# Recognition of adenylate kinase by a helical minibinder

A phenylalanine projected from a helix of the target, adenylate kinase, with aliphatic side chains and charged groups among its neighbours. A 64-residue minibinder was modelled against this mixed surface, and each candidate was compared with the incumbent, the best design up to that point. Every structure and binding outcome described here was computed rather than measured.

Target sequence: MNLIIFGPQGSGKGTQAELIARRHAWPYISTGDIFRYHIKNQTELSRQVNEYINAGQLVPDELTNKIVQDRLQQPDCLVGFVLDGYPRNKPQLKFLDSIAEIDFTIVIEISDSEAIRRLAGRLACKCGLSYHVEYNPPKQAGICDKCGEKLFKRDDDKPSAIKKRLEIYHQETEPLLDEYEKQGKLFRVGGLGSIEDIYKWIDKIISQNSKVKIQK

Starting binder: MSERLRELLKDLGFSEEDIEEFDREFSEGGDENSILRQMFFLLKKAKTEEQRDGIIEYFGDKLD

## 1. M39L and D64T

Binder M39, in helix 3, rested on target I39, while the terminal D64 hydrogen-bonded to target S30 and the G32 backbone. Together, M39L and D64T left predicted binding about the same, and the incumbent stayed. Leucine only grazed I39. Threonine lay against S30, kept the G32 bond and added a backbone hydrogen bond to target R88, so gains and losses may have cancelled.

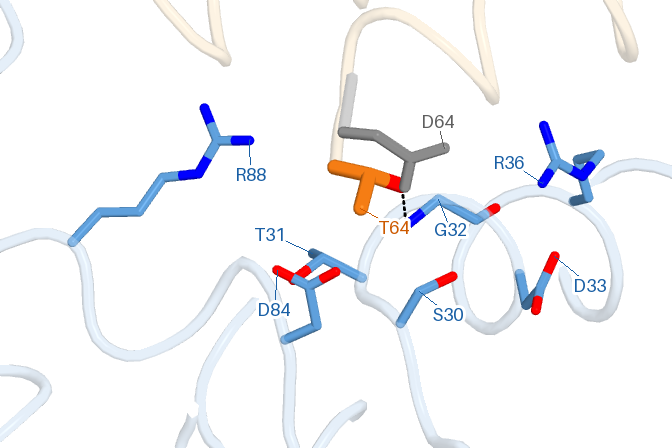
D64T beside target S30, G32 and R88, with the old side chain gray, the new one orange and target residues blue. The close-ups each come from a single predicted structure, whose polar contacts are dashed; the description keeps to bonds found in a majority of the models.

## 2. N33Y, I56Q, E57Y and G60Y

Binder N33 contacted target L58 and V59, and binder I56 lay across target R36, I39 and K40. Binder E57 brushed R36, which also hydrogen-bonded to the binder's G60 backbone. On evaluation, this candidate was predicted to bind more weakly than the incumbent. No reliable pose emerged, so crowding by the tyrosines remained conjecture.

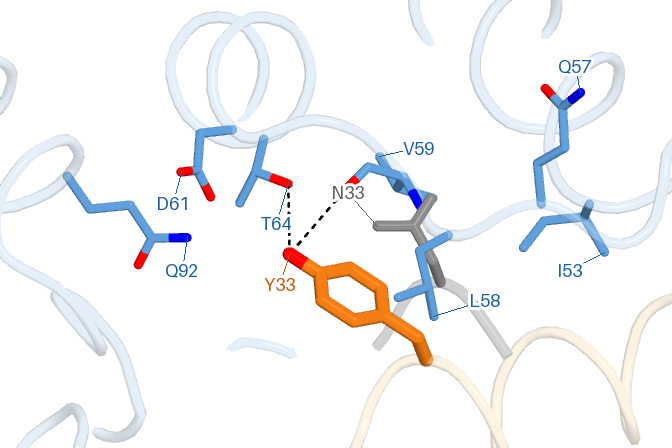
N33Y near target L58, V59 and T64.

## 3. R4G and N33Q

Binder R4 leaned on target F152, close to the likewise positive target R154. Binder N33 hydrogen-bonded to the target's V59 backbone. For this variant, binding was expected to be stronger than the incumbent's, and both substitutions were carried forward.

Glutamine preserved the asparagine's contacts. Binder Y58 gained a hydrogen bond and K62 a salt bridge to target D155, although binder E32 lost target F35 and T64. Neither position 4 nor K62 now held a positive charge near R154, which suggested relief of repulsion, but neither substitution was tested alone.

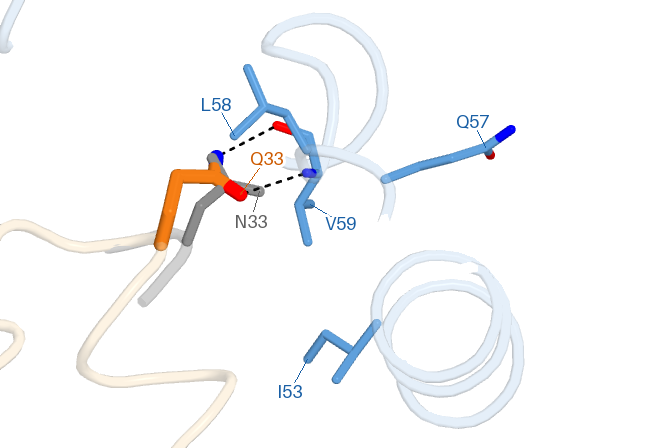
N33Q beside target L58 and V59.

## 4. L8M and F26Y

Binder L8 skimmed target K126, and binder F26 had no lasting target partner. The pair amounted to a neutral change in predicted binding and was not kept. Methionine reached target F152 without evident benefit, while tyrosine stayed unengaged.

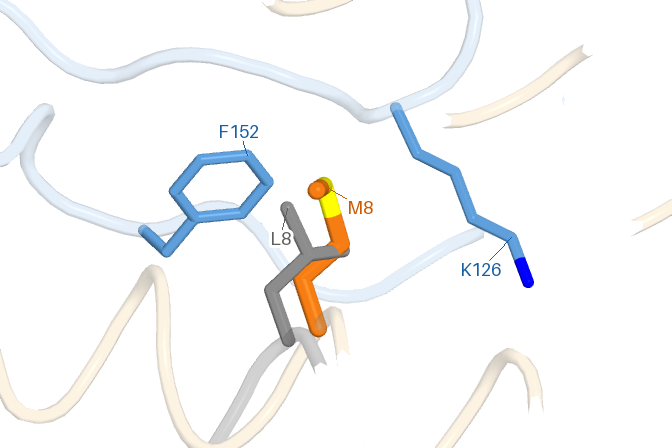
L8M with target K126 and F152.

## 5. I56V and D64G

Binder I56 covered target R36, I39 and K40. Binder D64 now had a salt bridge to R36 alongside its hydrogen bonds. According to the prediction, this candidate bound worse than the incumbent. Valine retained the isoleucine's partners, whereas glycine gave up the aspartate's polar bonds, making the terminus the likelier source of the loss.

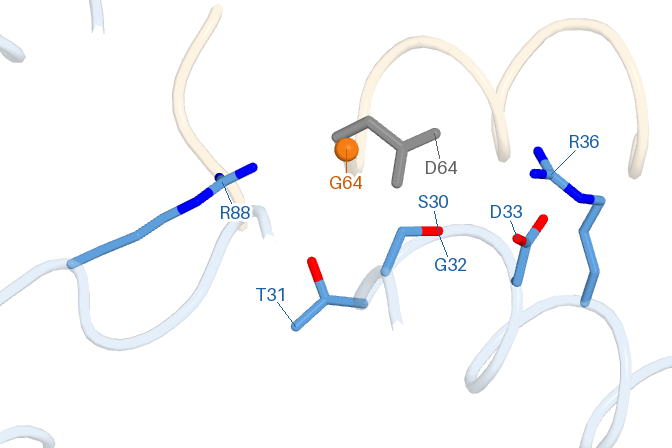
D64G near target S30, G32 and R36.

## 6. D53E and D64K

Binder D53 lay at the fringe of target K40, and binder D64 engaged target S30, G32 and R36. The substitutions made modelled binding worse. Glutamate found no steady partner. Lysine formed a salt bridge to target D33, but lost the aspartate's hydrogen bonds and put positive charge beside R36, probably a poor exchange.

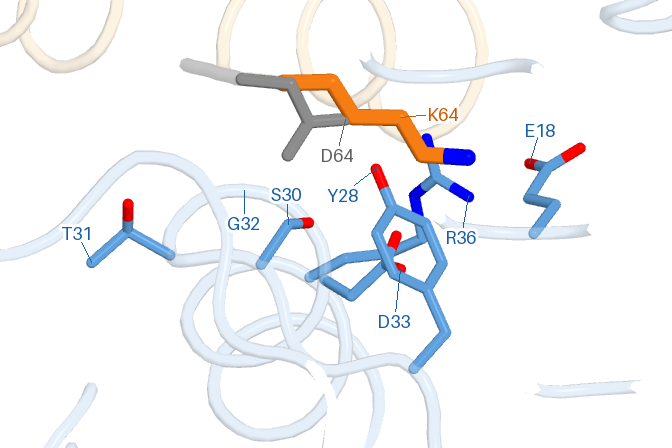
D64K near target S30, D33 and R36.

## 7. R37K and F40M

Both binder residues met target I53 from helix 3, and F40 also spanned target I39, V49 and N50. When evaluated, the candidate showed weaker computed binding than the incumbent. Lysine still met I53, but methionine no longer reached V49. A flexible chain may have filled this patch less well than a broad ring.

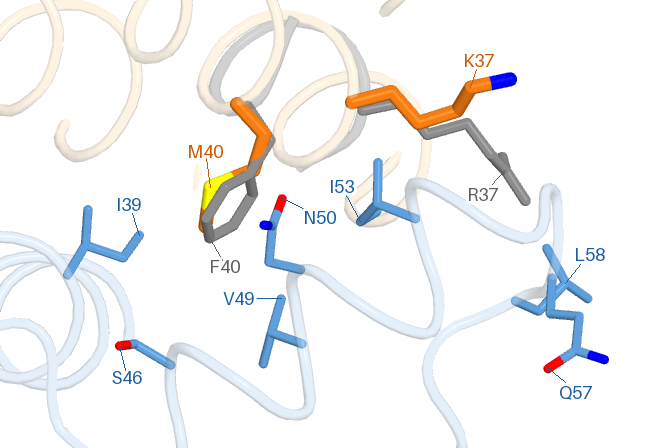
F40M and R37K with target I39, V49, N50 and I53.

## 8. L36A and D53G

Binder L36 sat against the target's phenylalanine, F35, while binder D53 scarcely reached target K40. Binding for this variant was expected to be far weaker than the incumbent's, and it could not be placed with confidence. Alanine may have left F35 uncovered, and glycine may have loosened helix 4.

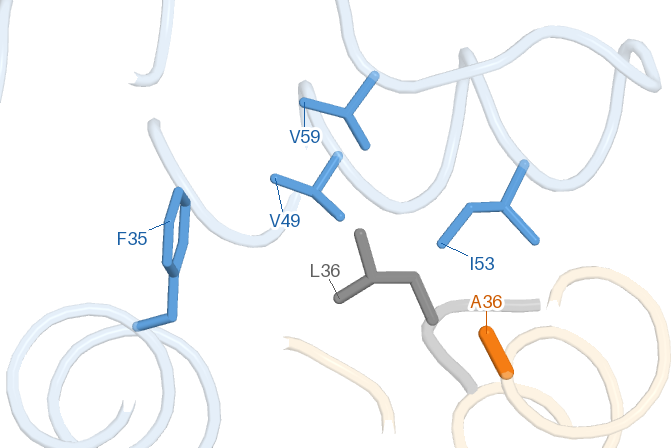
L36A with target F35, V49, I53 and V59.

## 9. F26Y, G29A, E32M and E57D

Binder F26 and G29 had no stable target contacts. Binder E32 formed a salt bridge with target R88, and binder E57 grazed target R36. The set represented an upgrade to predicted binding, and this candidate became the incumbent.

Methionine nestled against target F35, T64 and R88, plausibly suiting that partly nonpolar surface better than a carboxylate. Tyrosine hydrogen-bonded to target D155, and binder E28 to target S160. Credit could not be divided, and F26Y had made no such bond in candidate 4.

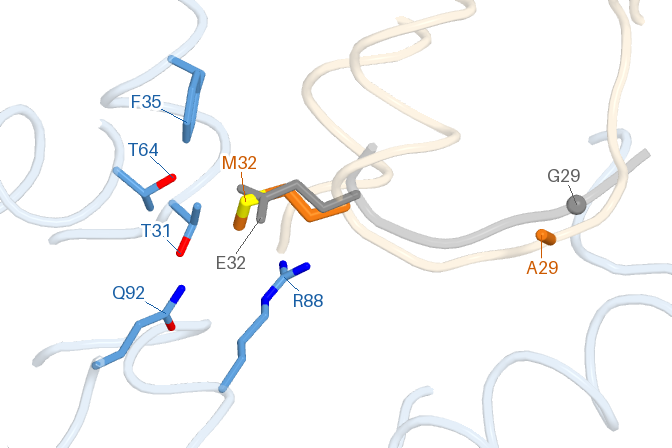
E32M and G29A with target F35, T64 and R88.

## 10. L5P and R37A

Binder L5 lay against target D155, and binder R37 by now only brushed target I53. The prediction had this candidate binding worse than the incumbent. Both contacts persisted, but binder S2 and Y26 lost D155. Proline, lacking an amide hydrogen, may have distorted helix 1 and disturbed its surroundings.

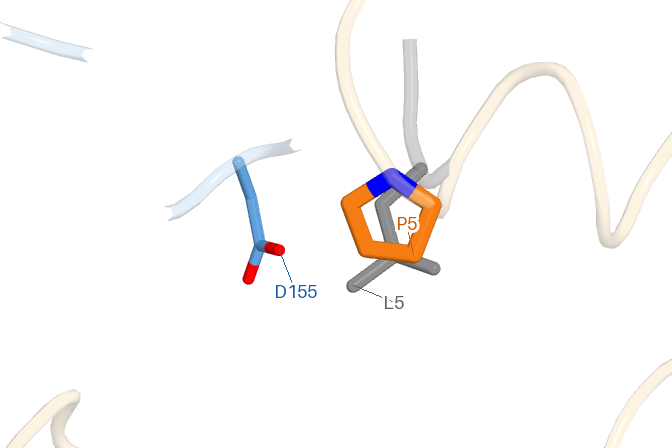
L5P beside target D155.

## 11. S2K, D31M, F40L and G60D

Binder S2 contacted target D155, and binder D31 skimmed target I168. Binder F40 covered the patch around target V49, and the binder's G60 backbone bonded to target R36. These substitutions made predicted binding far worse. With no dependable pose, the cause stayed unresolved, although losing the F40 ring had also accompanied a decline in candidate 7.

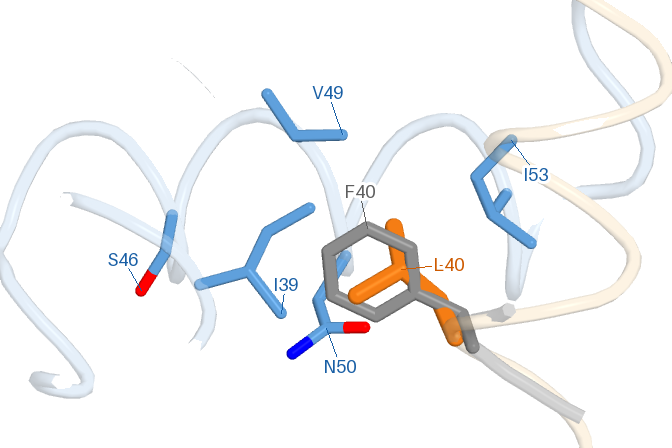
F40L with target I39, V49, N50 and I53.

## 12. S2R and D53Q

Binder S2 rested on target D155, while binder D53 lightly touched target K40. Evaluation predicted far weaker binding than the incumbent's. Glutamine remained marginal, arginine found no lasting partner, and binder L5 and Y26 lost D155. Binder K62 again approached target R154. The long cation may have upset the fit along this target loop.

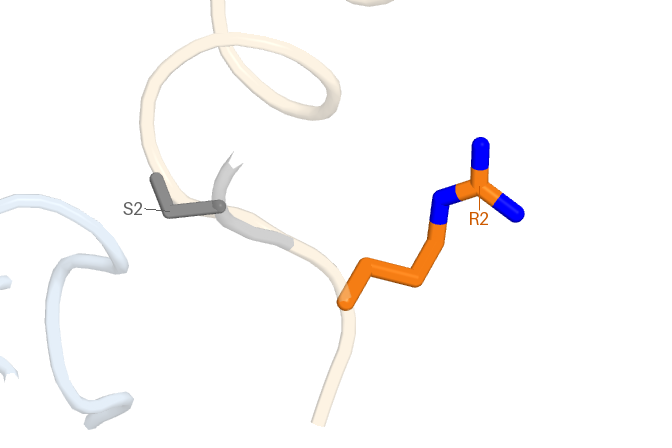
S2R with the old binder laid onto the new pose and no target residue near enough to draw.

## 13. I56W and K62N

Binder I56 contacted target R36, I39 and K40, and binder K62 formed a salt bridge to target D155. For this pair, weaker binding than the incumbent's was expected. Tryptophan reached target F35 but left K40, and binder M39 lost target I39. Asparagine traded the salt bridge for a hydrogen bond to target D156. Either added bulk or lost charge pairing could have been responsible.

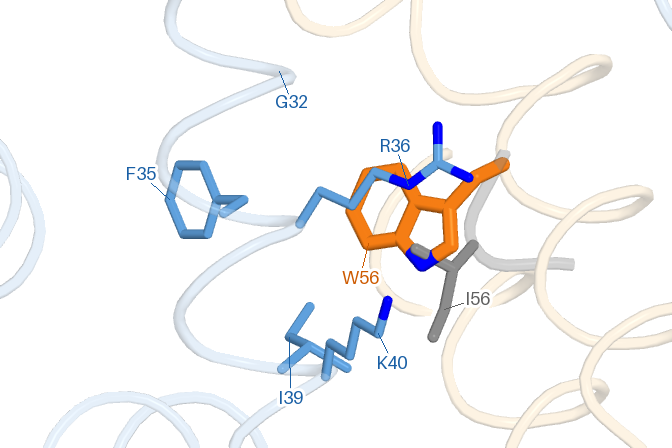
I56W with target F35, R36, I39 and K40.

## 14. L43I and G54A

Binder L43 just reached target I39, and binder G54, in helix 4, had no regular target contact. The pair counted as an upgrade to modelled binding and was carried forward. Neither position gained a contact, though binder R52 now met target Q42. The contacts explained little; alanine may have steadied the helix.

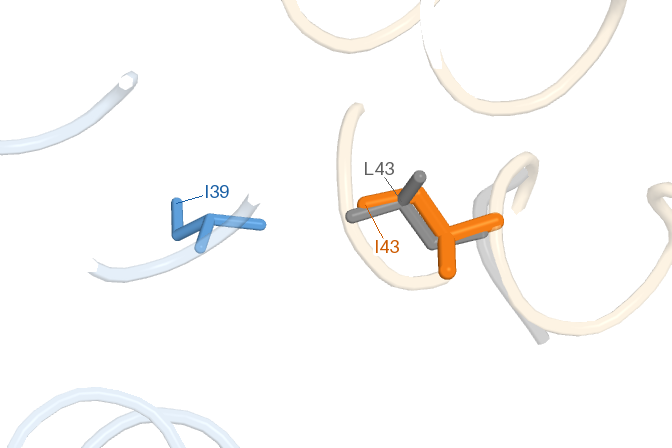
L43I beside target I39.

## 15. S2R, Q33V, I56Y and L63S

Binder S2 met target D155, and binder Q33 met target L58 and V59. Binder I56 spanned target R36, I39 and K40, while binder L63 lay on target T31 and F35. According to the prediction, this candidate bound far worse than the incumbent. Its placement was too uncertain to assign a cause, though S2R had also featured in the large loss of candidate 12.

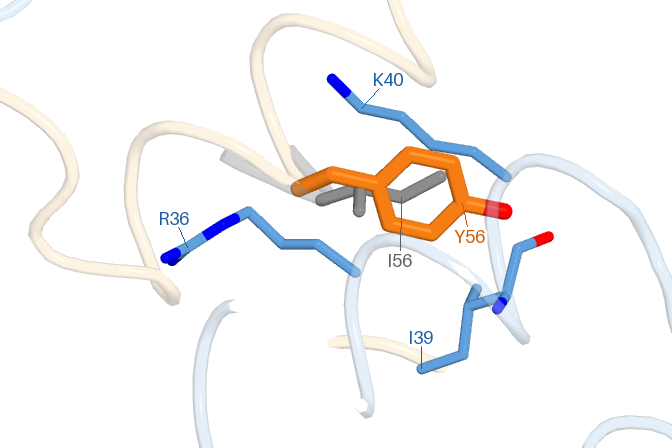
I56Y with target R36, I39 and K40, the variant laid onto the earlier design's pose.

## The resulting design

Candidate 14 was the best overall, with far better predicted binding than the start. It carried R4G, F26Y, G29A, E32M, N33Q, L43I, G54A and E57D.

Final binder: MSEGLRELLKDLGFSEEDIEEFDREYSEAGDMQSILRQMFFLIKKAKTEEQRDAIIDYFGDKLD

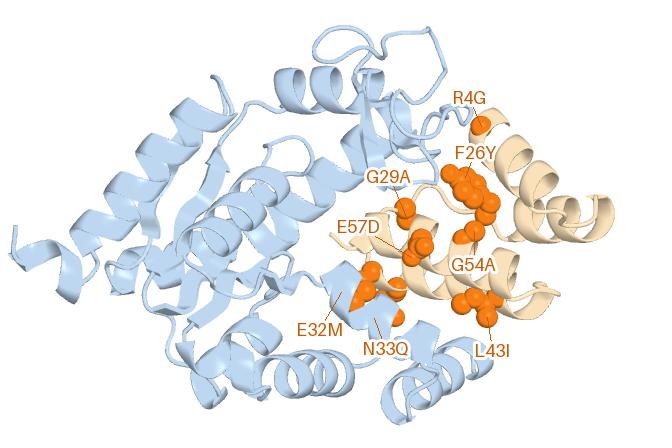
The final complex, with the target pale blue, the binder pale orange and side chains that differ from the start as orange spheres.

The predictions favored nonpolar binder side chains around target F35 and I39: methionine at 32, leucines at 36 and 63, an aromatic ring at 40 and a medium-sized aliphatic at 56. They also favored polar partners elsewhere, with binder Q33 at the target's V59 backbone, binder Y26, Y58 and K62 around target D155, and a small hydrogen-bonding residue at binder position 64 beside target S30 and G32.

Changes to avoid in the binder included long cations at 2, proline at 5, glycine or lysine at 64, smaller side chains at 36 or 40, and large aromatics at 56. Because substitutions always came in groups, each of these preferences remained an inference.